Student: The target is an AB hydrolase-1 domain-containing protein from Poaceae, possibly just one domain of it.

Target sequence: MHMAAPAVSGEAASSCKGNKHIVLVHGACHGGWSWFKVATRLRAAGHRVSTPDLAASGVDPRPLREVPTFRDYTRPLLDLLESLPPAGEKVVLVGHSLGGISVALAAELFPEKIAAAVFLSAFMPDHKSPPSHVLEKFVEGRTLDWKDTEMKPQDPEGKLPISMLFGPVVTRSNFYQLCSPEDFTLGRSLMRVGSMFVEDLKLQRPYSEARYGCVRKVFIVCKDDLAIVEGFQRWMIRNNPVDEVKEIDGADHMAMLSTPTQLTQCLSDIAETYA

Starting binder: MRNADLDEEAFDALLDRYLRDGDRDDAYEIYRLMRENGFSKSHIAFYLFVLGGRRDIFARVDEVDAEYLR

This is the structural model for those sequences.
């Protein structure tokens, strides 16, 4: 099937060009590098795409021990949003996995700059509980066996977060199980020690209904995710209803790697609808 | 965990108690049950830390595991 005929449809609404700003926020132990397929496709469609490295992630030079709080971890995203003109364009802000809590923090601090917060199989806090609550519920459910994940205290006094680094077994079996061998090799080469920042997140006040709660939200369900299983994704949606739910069949936890075309389409559609 | 004999109702009751007070003896019993069901030492330490605040388990995991093996 050739697509040349769409030009004759004559819908001069210029819907064939993207013109939105989309910010893609990685999850634990990952970096902006994880979005390379999706960022390339979205830019080819005309969108402005930002893929910040959070602190101690990707090519950020800071070691984890210099990042004591979740706000410090999220700082590169917060700086990006702060730098946007006050009366300027709003962004579509996409969080993957742990990056959902970074997106929620950003939405609490800069709700006026966000057209939609998008949760791609991501932890999505409510506005009634500390943001750690969604992580606690996830762990309590025991739906992910952490297997060969390394988890270590960084200091005896507990002022630094518990460090975490996914091992090759859990990465293959639970995160990347539908990714190509080349994508798995890339992920293993670029992962860095990170943290879920659970203790710091337990100390945070619930994000507010008036700010985070009022930001438009879309959840993208990854149907074949074996790290954050569909049942838990659905629980988070029931616990904190969103404006729209989209689904991707065939997506494992790393949908930006395993189903990049479908995810790109979802994000383009969201940008056109909300931004 | 084909050989596991985890009684989910009893485990949930134990977990509910641990969630309320972070009691050390409850933590050790949860540790024992999870080890018997094939979970790693690091996994269980993280589980107990996240849910009951027992950060000290990480520093003492080998001691706790030795008590399990006895």
């Amino acid at each position: 099937m050739h697509m040349a005929a769409p030009a004759v449809s004559g819908e001069a609404a210029s819907s064939c060009k993207g013109n939105k700003h989309i910010v893609l926020v990685h999850g634990a132990c990952h970096g902006g590098w994880s979005w390379f397929k999706v960022a390339t496709r979205l830019r080819a469609a005309g969108h402005r795409v930002s893929t910040p490295d959070l602190a101690a992630s990707g090519v950020d030079p800071r070691p984890l021990r210099e990042v004591p709080t979740f706000r410090d971890y999220t700082r590169p995203l917060l700086d990006l949003l702060e730098s946007l003109p006050p009366a300027g364009e709003k962004v579509v802000l996409v969080g993957h996995s742990l990056g959902g809590i970074s997106v929620a923090l950003a939405a609490e601090l800069f709700p006026e700059k966000i057209a939609a917060a998008v949760f791609l199989s991501a932890f999505m806090p409510d506005h009634k509980s500390p943001p750690s609550h969604v992580l606690e519920k996830f762990v309590e459910g025991r739906t992910l066996d952490w297997k060969d994940t390394e988890m270590k205290p960084q200091d005896p006094e507990g002022k630094l977060p518990i460090s975490m680094l996914f091992g090759p077994v859990v990465t293959r079996s639970n995160f990347y199980q539908l990714c190509s061998p080349e994508d798995f090799t890339l992920g293993r080469s670029l992962m860095r020690v990170g943290s879920m920042f659970v203790e710091d997140l337990k100390l945070q006040r619930p994000y507010s209904e008036a700010r985070y709660g009022c930001v438009r939200k879309v959840f993208i369900v990854c149907k074949d995710d074996l790290a954050i299983v569909e049942g838990f994704q659905r629980w988070m949606i029931r616990n904190n209803p969103v404006d729209e739910v989209k689904e991707i069949d065939g997506a494992d936890h790393m949908a930006m790697l395993s189903t990049p075309t479908q995810l790109t389409q979802c994000l383009s559609d969201i940008a056109e609808t909300y931004a | 965990m084909r050989n596991a004999d985890l009684d989910e109702e009893a485990f949930d009751a134990l977990l509910d108690r641990y969630l309320r007070d972070g009691d050390r003896d409850d933590a050790y019993e949860i540790y024992r049950l999870m080890r018997e069901n094939g979970f790693s030492k690091s996994h269980i330490a993280f589980y107990l830390f996240v849910l009951g605040g027992r950060r000290d388990i990480f520093a003492r995991v080998d001691e706790v595991d030795a008590e399990y093996l006895r």

Tutor: Every structure and binding effect here is computed, and none is measured.

Student: Would the binder mutations p.Arg2Pro and p.Val64Leu leave it binding any differently from the starting design?

Tutor: Yes, more strongly, by prediction, so this mutant becomes the running best. Neither position, in the opening loop and helix 4 respectively, holds a steady target contact before or after. Binder Phe46 gains packing against target Val198, but the contacts don't reveal which mutation helps or how.

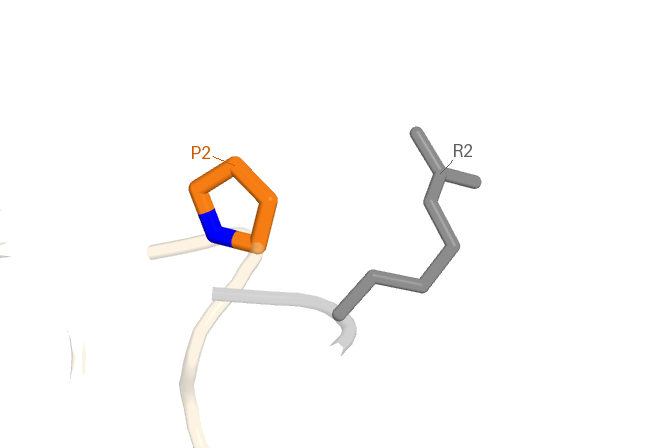
The p.Arg2Pro site, with the old binder laid onto the new pose, has no target residue close enough to draw; close-ups show old side chains in gray, new ones in orange and target residues in blue. In every panel, a dashed line is a polar contact in that particular model; the description keeps to bonds found in a majority of the models.

Student: I only have budget for mutants that improve binding. Does p.Arg55Met qualify?

Tutor: It doesn't; predicted binding goes down. From helix 4, Arg55 forms salt bridges with target Asp155 and Glu199 and hydrogen-bonds to the backbone of target Leu160. Methionine still packs against target Gly158 and Ile162 and adds Pro153, but it is uncharged and loses those polar links, which probably explains the drop.

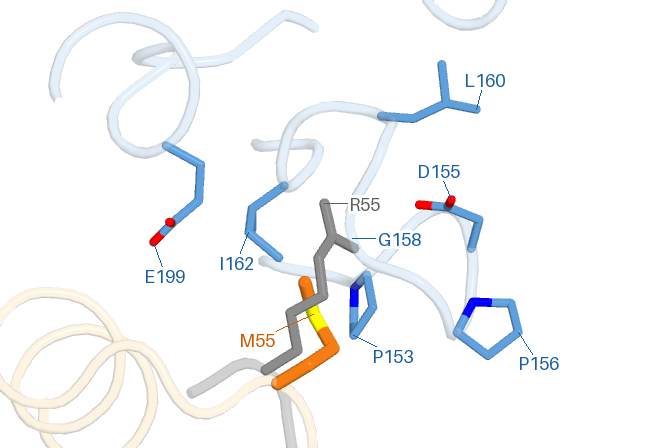
The p.Arg55Met site, with target residues including Asp155, Leu160, Ile162 and Glu199.

Student: Is p.Tyr47Arg predicted to strengthen or weaken binding?

Tutor: Neither; predicted binding stays about the same. Tyr47, in helix 3, lies against target Val139, Glu140 and Arg142, hydrogen-bonding to the last. Arginine gives up Arg142 but keeps the other two and bonds to Val139's backbone. The trade appears even, and the tyrosine stays.

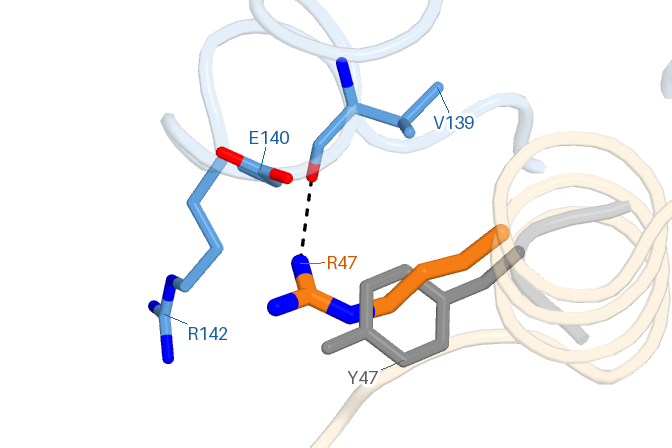
The p.Tyr47Arg site, with target Val139, Glu140 and Arg142.

Student: What happens if we go with p.His43Val and p.Phe49Glu?

Tutor: Modelled binding gets much weaker. Both lie in helix 3. His43 hydrogen-bonds to the backbone of target Leu144 and rests on Asp145 and Trp146; valine keeps only Trp146. Phe49 covers target Ile162, Val198 and Glu199; glutamate keeps Ile162 but brings a like charge near Glu199. Binder Ser40 also loses its hydrogen bonds to target Asp145 and Lys147. Either mutation could be responsible.

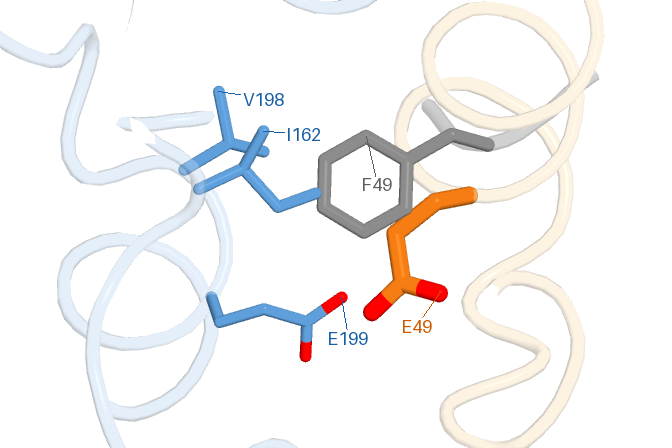
The p.Phe49Glu site, with target Ile162, Val198 and Glu199.

Student: Would p.Phe39Leu, p.Tyr47Phe and p.Arg55Thr together bind any differently from the running best?

Tutor: Yes, more weakly, the predictions say. Loop position 39 shifts its contact from target Arg142 to Asp145, and Phe47 lacks the hydroxyl that bonded to Arg142. Thr55 touches target Ile162 and Glu199 but forms neither salt bridge. That loss is a plausible cause, given the methionine mutant, though this combination can't isolate it.

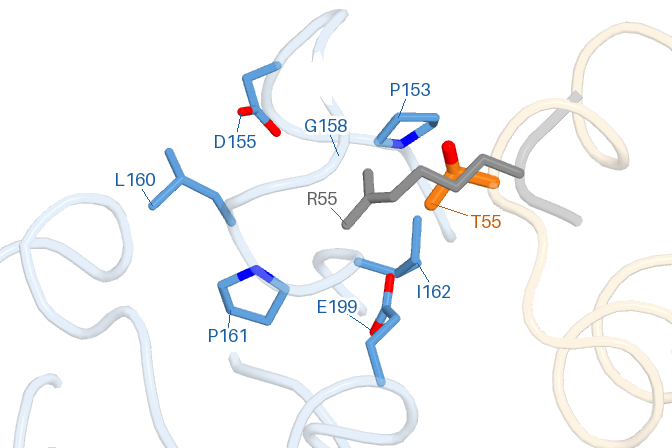
The p.Arg55Thr site, with target residues including Asp155, Ile162 and Glu199.

Student: Does p.Phe58Asn qualify as an improvement?

Tutor: It doesn't; computed binding falls sharply. Phe58, in helix 4, sits on a hydrophobic patch made of target Met151, Pro153 and Ile162. The smaller, polar asparagine reaches only Pro153, and binder Ser40 again loses its hydrogen bonds. New contacts with target Arg142 and Asp145 apparently can't make up for this.

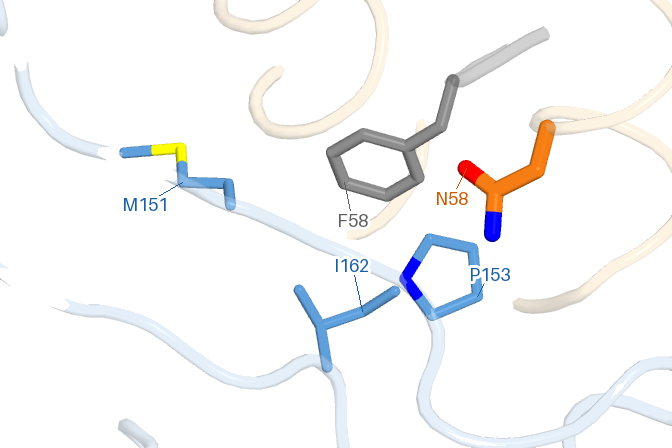
The p.Phe58Asn site, with target Met151, Pro153 and Ile162.

Student: Are p.Leu6Ala and p.Gly38Asn predicted to strengthen or weaken binding?

Tutor: Neither; the prediction hardly moves. Both are loop positions. Leu6 only grazes target Arg142 and alanine has no steady contact, while position 38 brushes target Asp145 either way. Binder Glu8 loses its salt bridge to target Arg142, suggesting that bridge is dispensable.

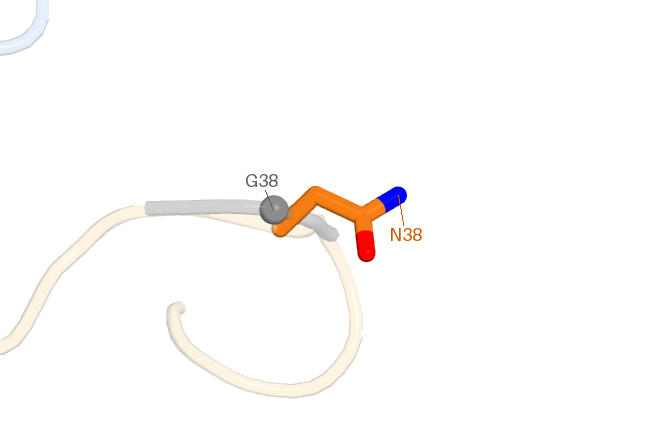
The p.Gly38Asn site, with no target residue near enough to draw.

Student: What happens with p.His43Arg?

Tutor: Predicted binding gets far weaker. Arginine keeps the packing on target Asp145 and Trp146 and even adds a salt bridge to Asp145. However, histidine's bond to the backbone of target Leu144 disappears, along with binder Ser40's hydrogen bonds. The valine mutant lost these too, so histidine's shape and bonding seem to matter more than complementary charge.

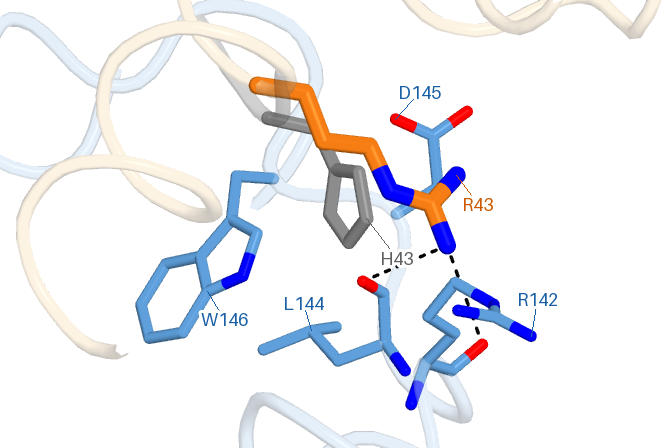
The p.His43Arg site, with target Arg142, Leu144, Asp145 and Trp146.

Student: Would p.Glu8Ala with p.Ser42His change binding from the running best?

Tutor: Yes, it is expected to weaken. Ala8 can't form the salt bridge to target Arg142. In helix 3, Ser42 hydrogen-bonds to the backbones of target Lys147 and Thr149; histidine keeps the first bond but merely packs against Thr149. Binder Phe46 and Phe49 also lose target Val198. The bridge was lost harmlessly before, so I suspect histidine's bulk, though it isn't tested alone.

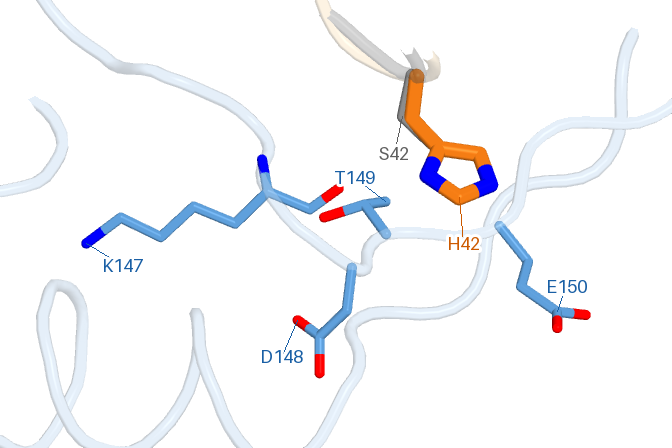
The p.Ser42His site, with target Lys147, Asp148, Thr149 and Glu150.

Student: Does p.Phe58Val earn a place in my budget?

Tutor: It doesn't; modelled binding goes down. Valine still touches target Met151, Pro153 and Ile162 and adds Lys152, but it probably covers the patch less fully than a ring. Several contacts slip elsewhere, including binder Phe46 on target Val198. The decline is smaller than with asparagine, consistent with a preference for nonpolar side chains.

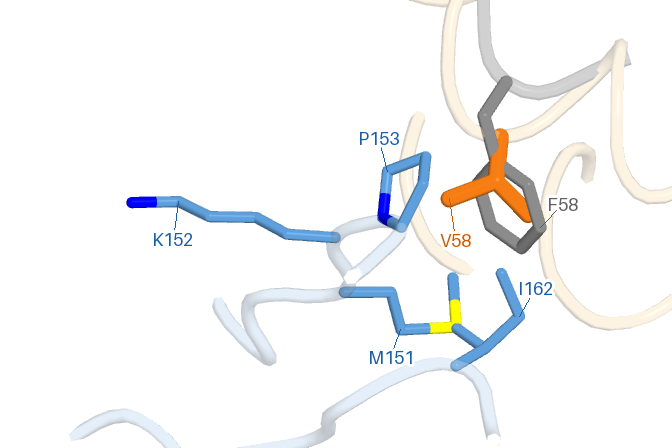
The p.Phe58Val site, with target Met151, Lys152, Pro153 and Ile162.

Student: Is p.Phe39Ser predicted to strengthen or weaken binding?

Tutor: Predicted to strengthen it, making this the running best. Phe39 leaned on target Arg142, whereas serine just skims target Asp145, and binder Tyr47 loses its hydrogen bond to Arg142. Those contacts don't explain a gain. Perhaps a small polar residue suits this loop beside charged target residues.

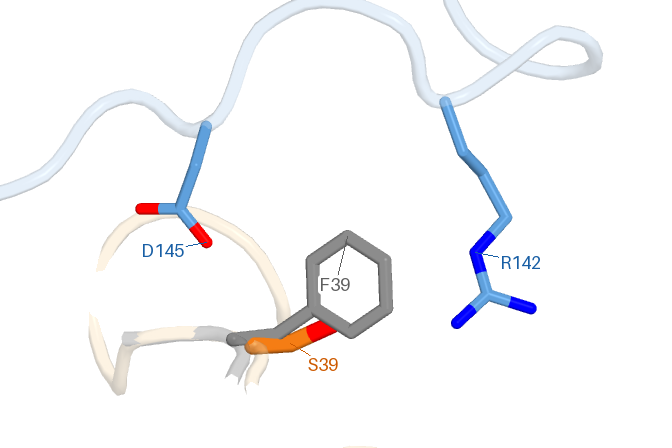
The p.Phe39Ser site, with target Arg142 and Asp145.

Student: What happens if we go with p.Glu8Ser, p.Asp16Ala and p.Ser42Thr?

Tutor: Predicted binding improves, and all three join the running best. Position 8, by now, and position 16 in helix 1 have no steady target contact with either side chain. Thr42 keeps the backbone bond to target Thr149, drops the one to Lys147, and packs against Thr149 and Met151, plausibly through its extra methyl group. Binder Leu6, Asp7 and Tyr47 also gain polar contacts with target Arg142. No single mutation can be credited.

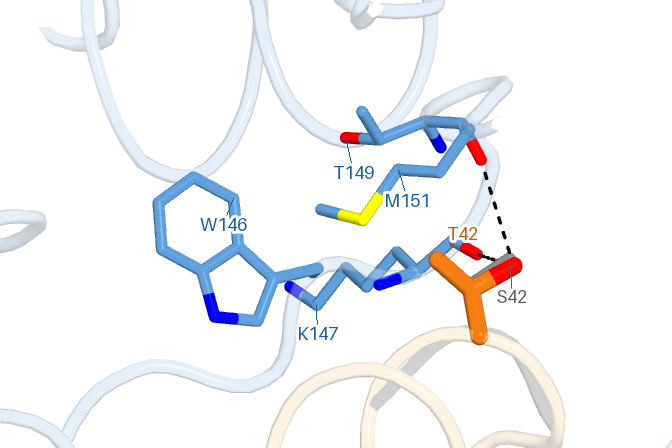
The p.Ser42Thr site, with target Trp146, Lys147, Thr149 and Met151.

Student: Would p.Ala66Glu and p.Leu69Glu bind any differently from the running best?

Tutor: No, essentially no differently in the prediction. These helix 4 positions make no steady target contact before or after, so the added charges seem to have no partner.

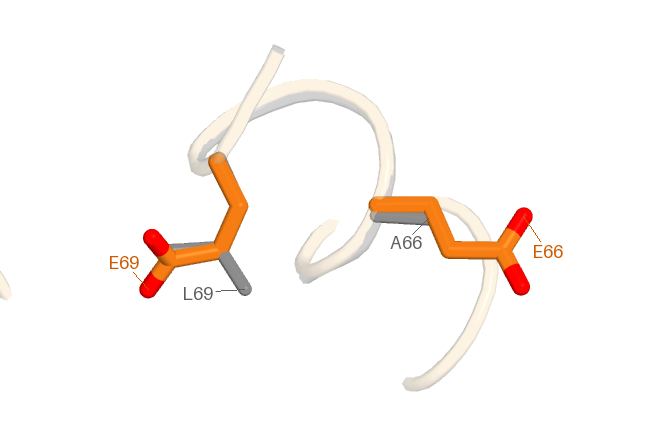
The p.Ala66Glu and p.Leu69Glu sites, with no target residue close enough to draw.

Student: Does p.Phe49Gln qualify for the budget?

Tutor: It doesn't; computed binding drops steeply. Glutamine keeps target Ile162 and hydrogen-bonds to Glu199, but loses Val198, as does binder Phe46. Binder Leu51 also comes off target Val139. Since even a neutral polar replacement fares badly, this site probably needs phenylalanine's broad hydrophobic face.

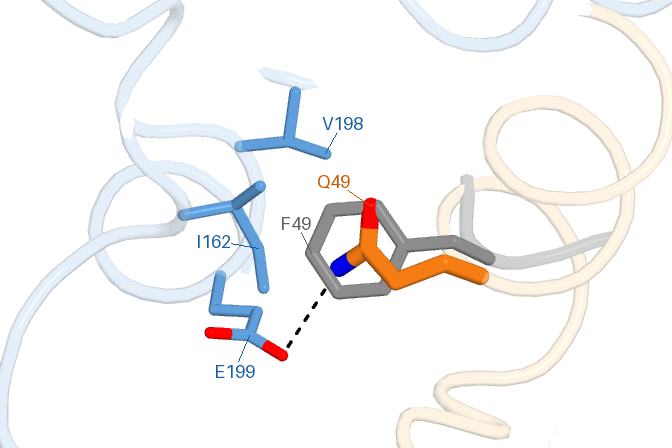
The p.Phe49Gln site, with target Ile162, Val198 and Glu199.

Student: Is p.Arg60Leu predicted to strengthen or weaken binding?

Tutor: Neither; predicted binding is about level. Position 60 shares helix 4 with binder Arg55 and Phe58, but neither arginine nor leucine there engages the target steadily.

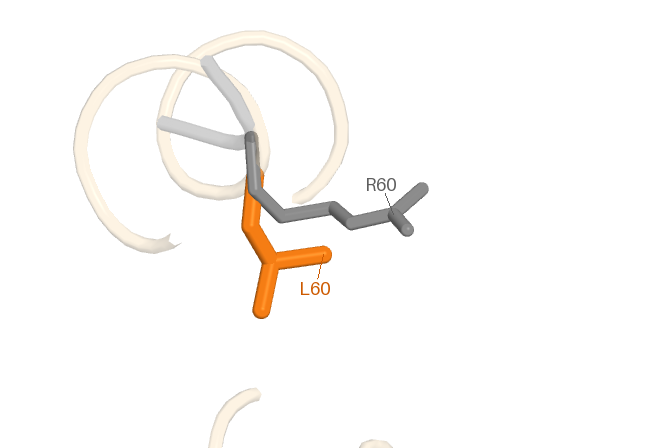
The p.Arg60Leu site, with no target residue near enough to draw.

Student: What happens with p.Phe58Tyr?

Tutor: Expected binding gets weaker. Tyrosine touches the same target Met151, Pro153 and Ile162, so the contacts alone don't account for it. Its hydroxyl may be poorly accommodated on this nonpolar patch.

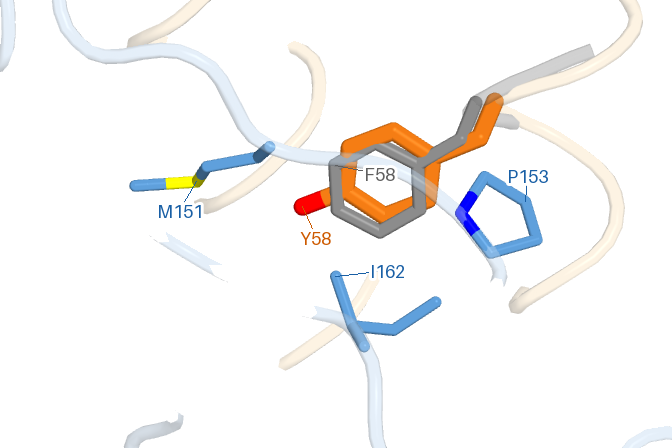
The p.Phe58Tyr site, with target Met151, Pro153 and Ile162.

Student: Which design is best overall?

Tutor: The one carrying p.Arg2Pro, p.Glu8Ser, p.Asp16Ala, p.Phe39Ser, p.Ser42Thr and p.Val64Leu. It is predicted to bind far better than the starting design, with a confidently modelled interface.

Final binder: MPNADLDSEAFDALLARYLRDGDRDDAYEIYRLMRENGSSKTHIAFYLFVLGGRRDIFARVDELDAEYLR

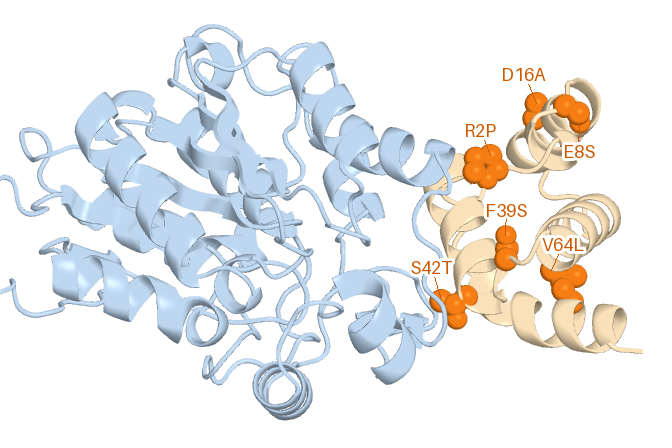
The whole final complex, with the target in pale blue, the binder in pale orange and side chains that differ from the start as orange spheres.

Student: So what does this target want from a binder?

Tutor: The predictions favor a hydrophobic centre with well-placed polar contacts around it. Keep binder Phe49 on target Ile162 and Val198, and binder Phe58 on target Met151, Pro153 and Ile162. Binder Phe46, Val50 and Leu51 extend that surface over target Val139 and its surroundings, though none is mutated here.

Around this centre, they favor binder Arg55 between target Asp155 and Glu199, and binder Ser40, Thr42 and His43 hydrogen-bonding along the target loop from Leu144 to Thr149. Serine beats phenylalanine at binder position 39, while 47 accepts tyrosine or arginine.

They argue against polar replacements at binder position 49, smaller or more polar ones at 58, losing the charge at 55, replacing His43 and, less certainly, adding bulk at 42. A new salt bridge or hydrogen bond is no gain if it displaces contacts that already fit.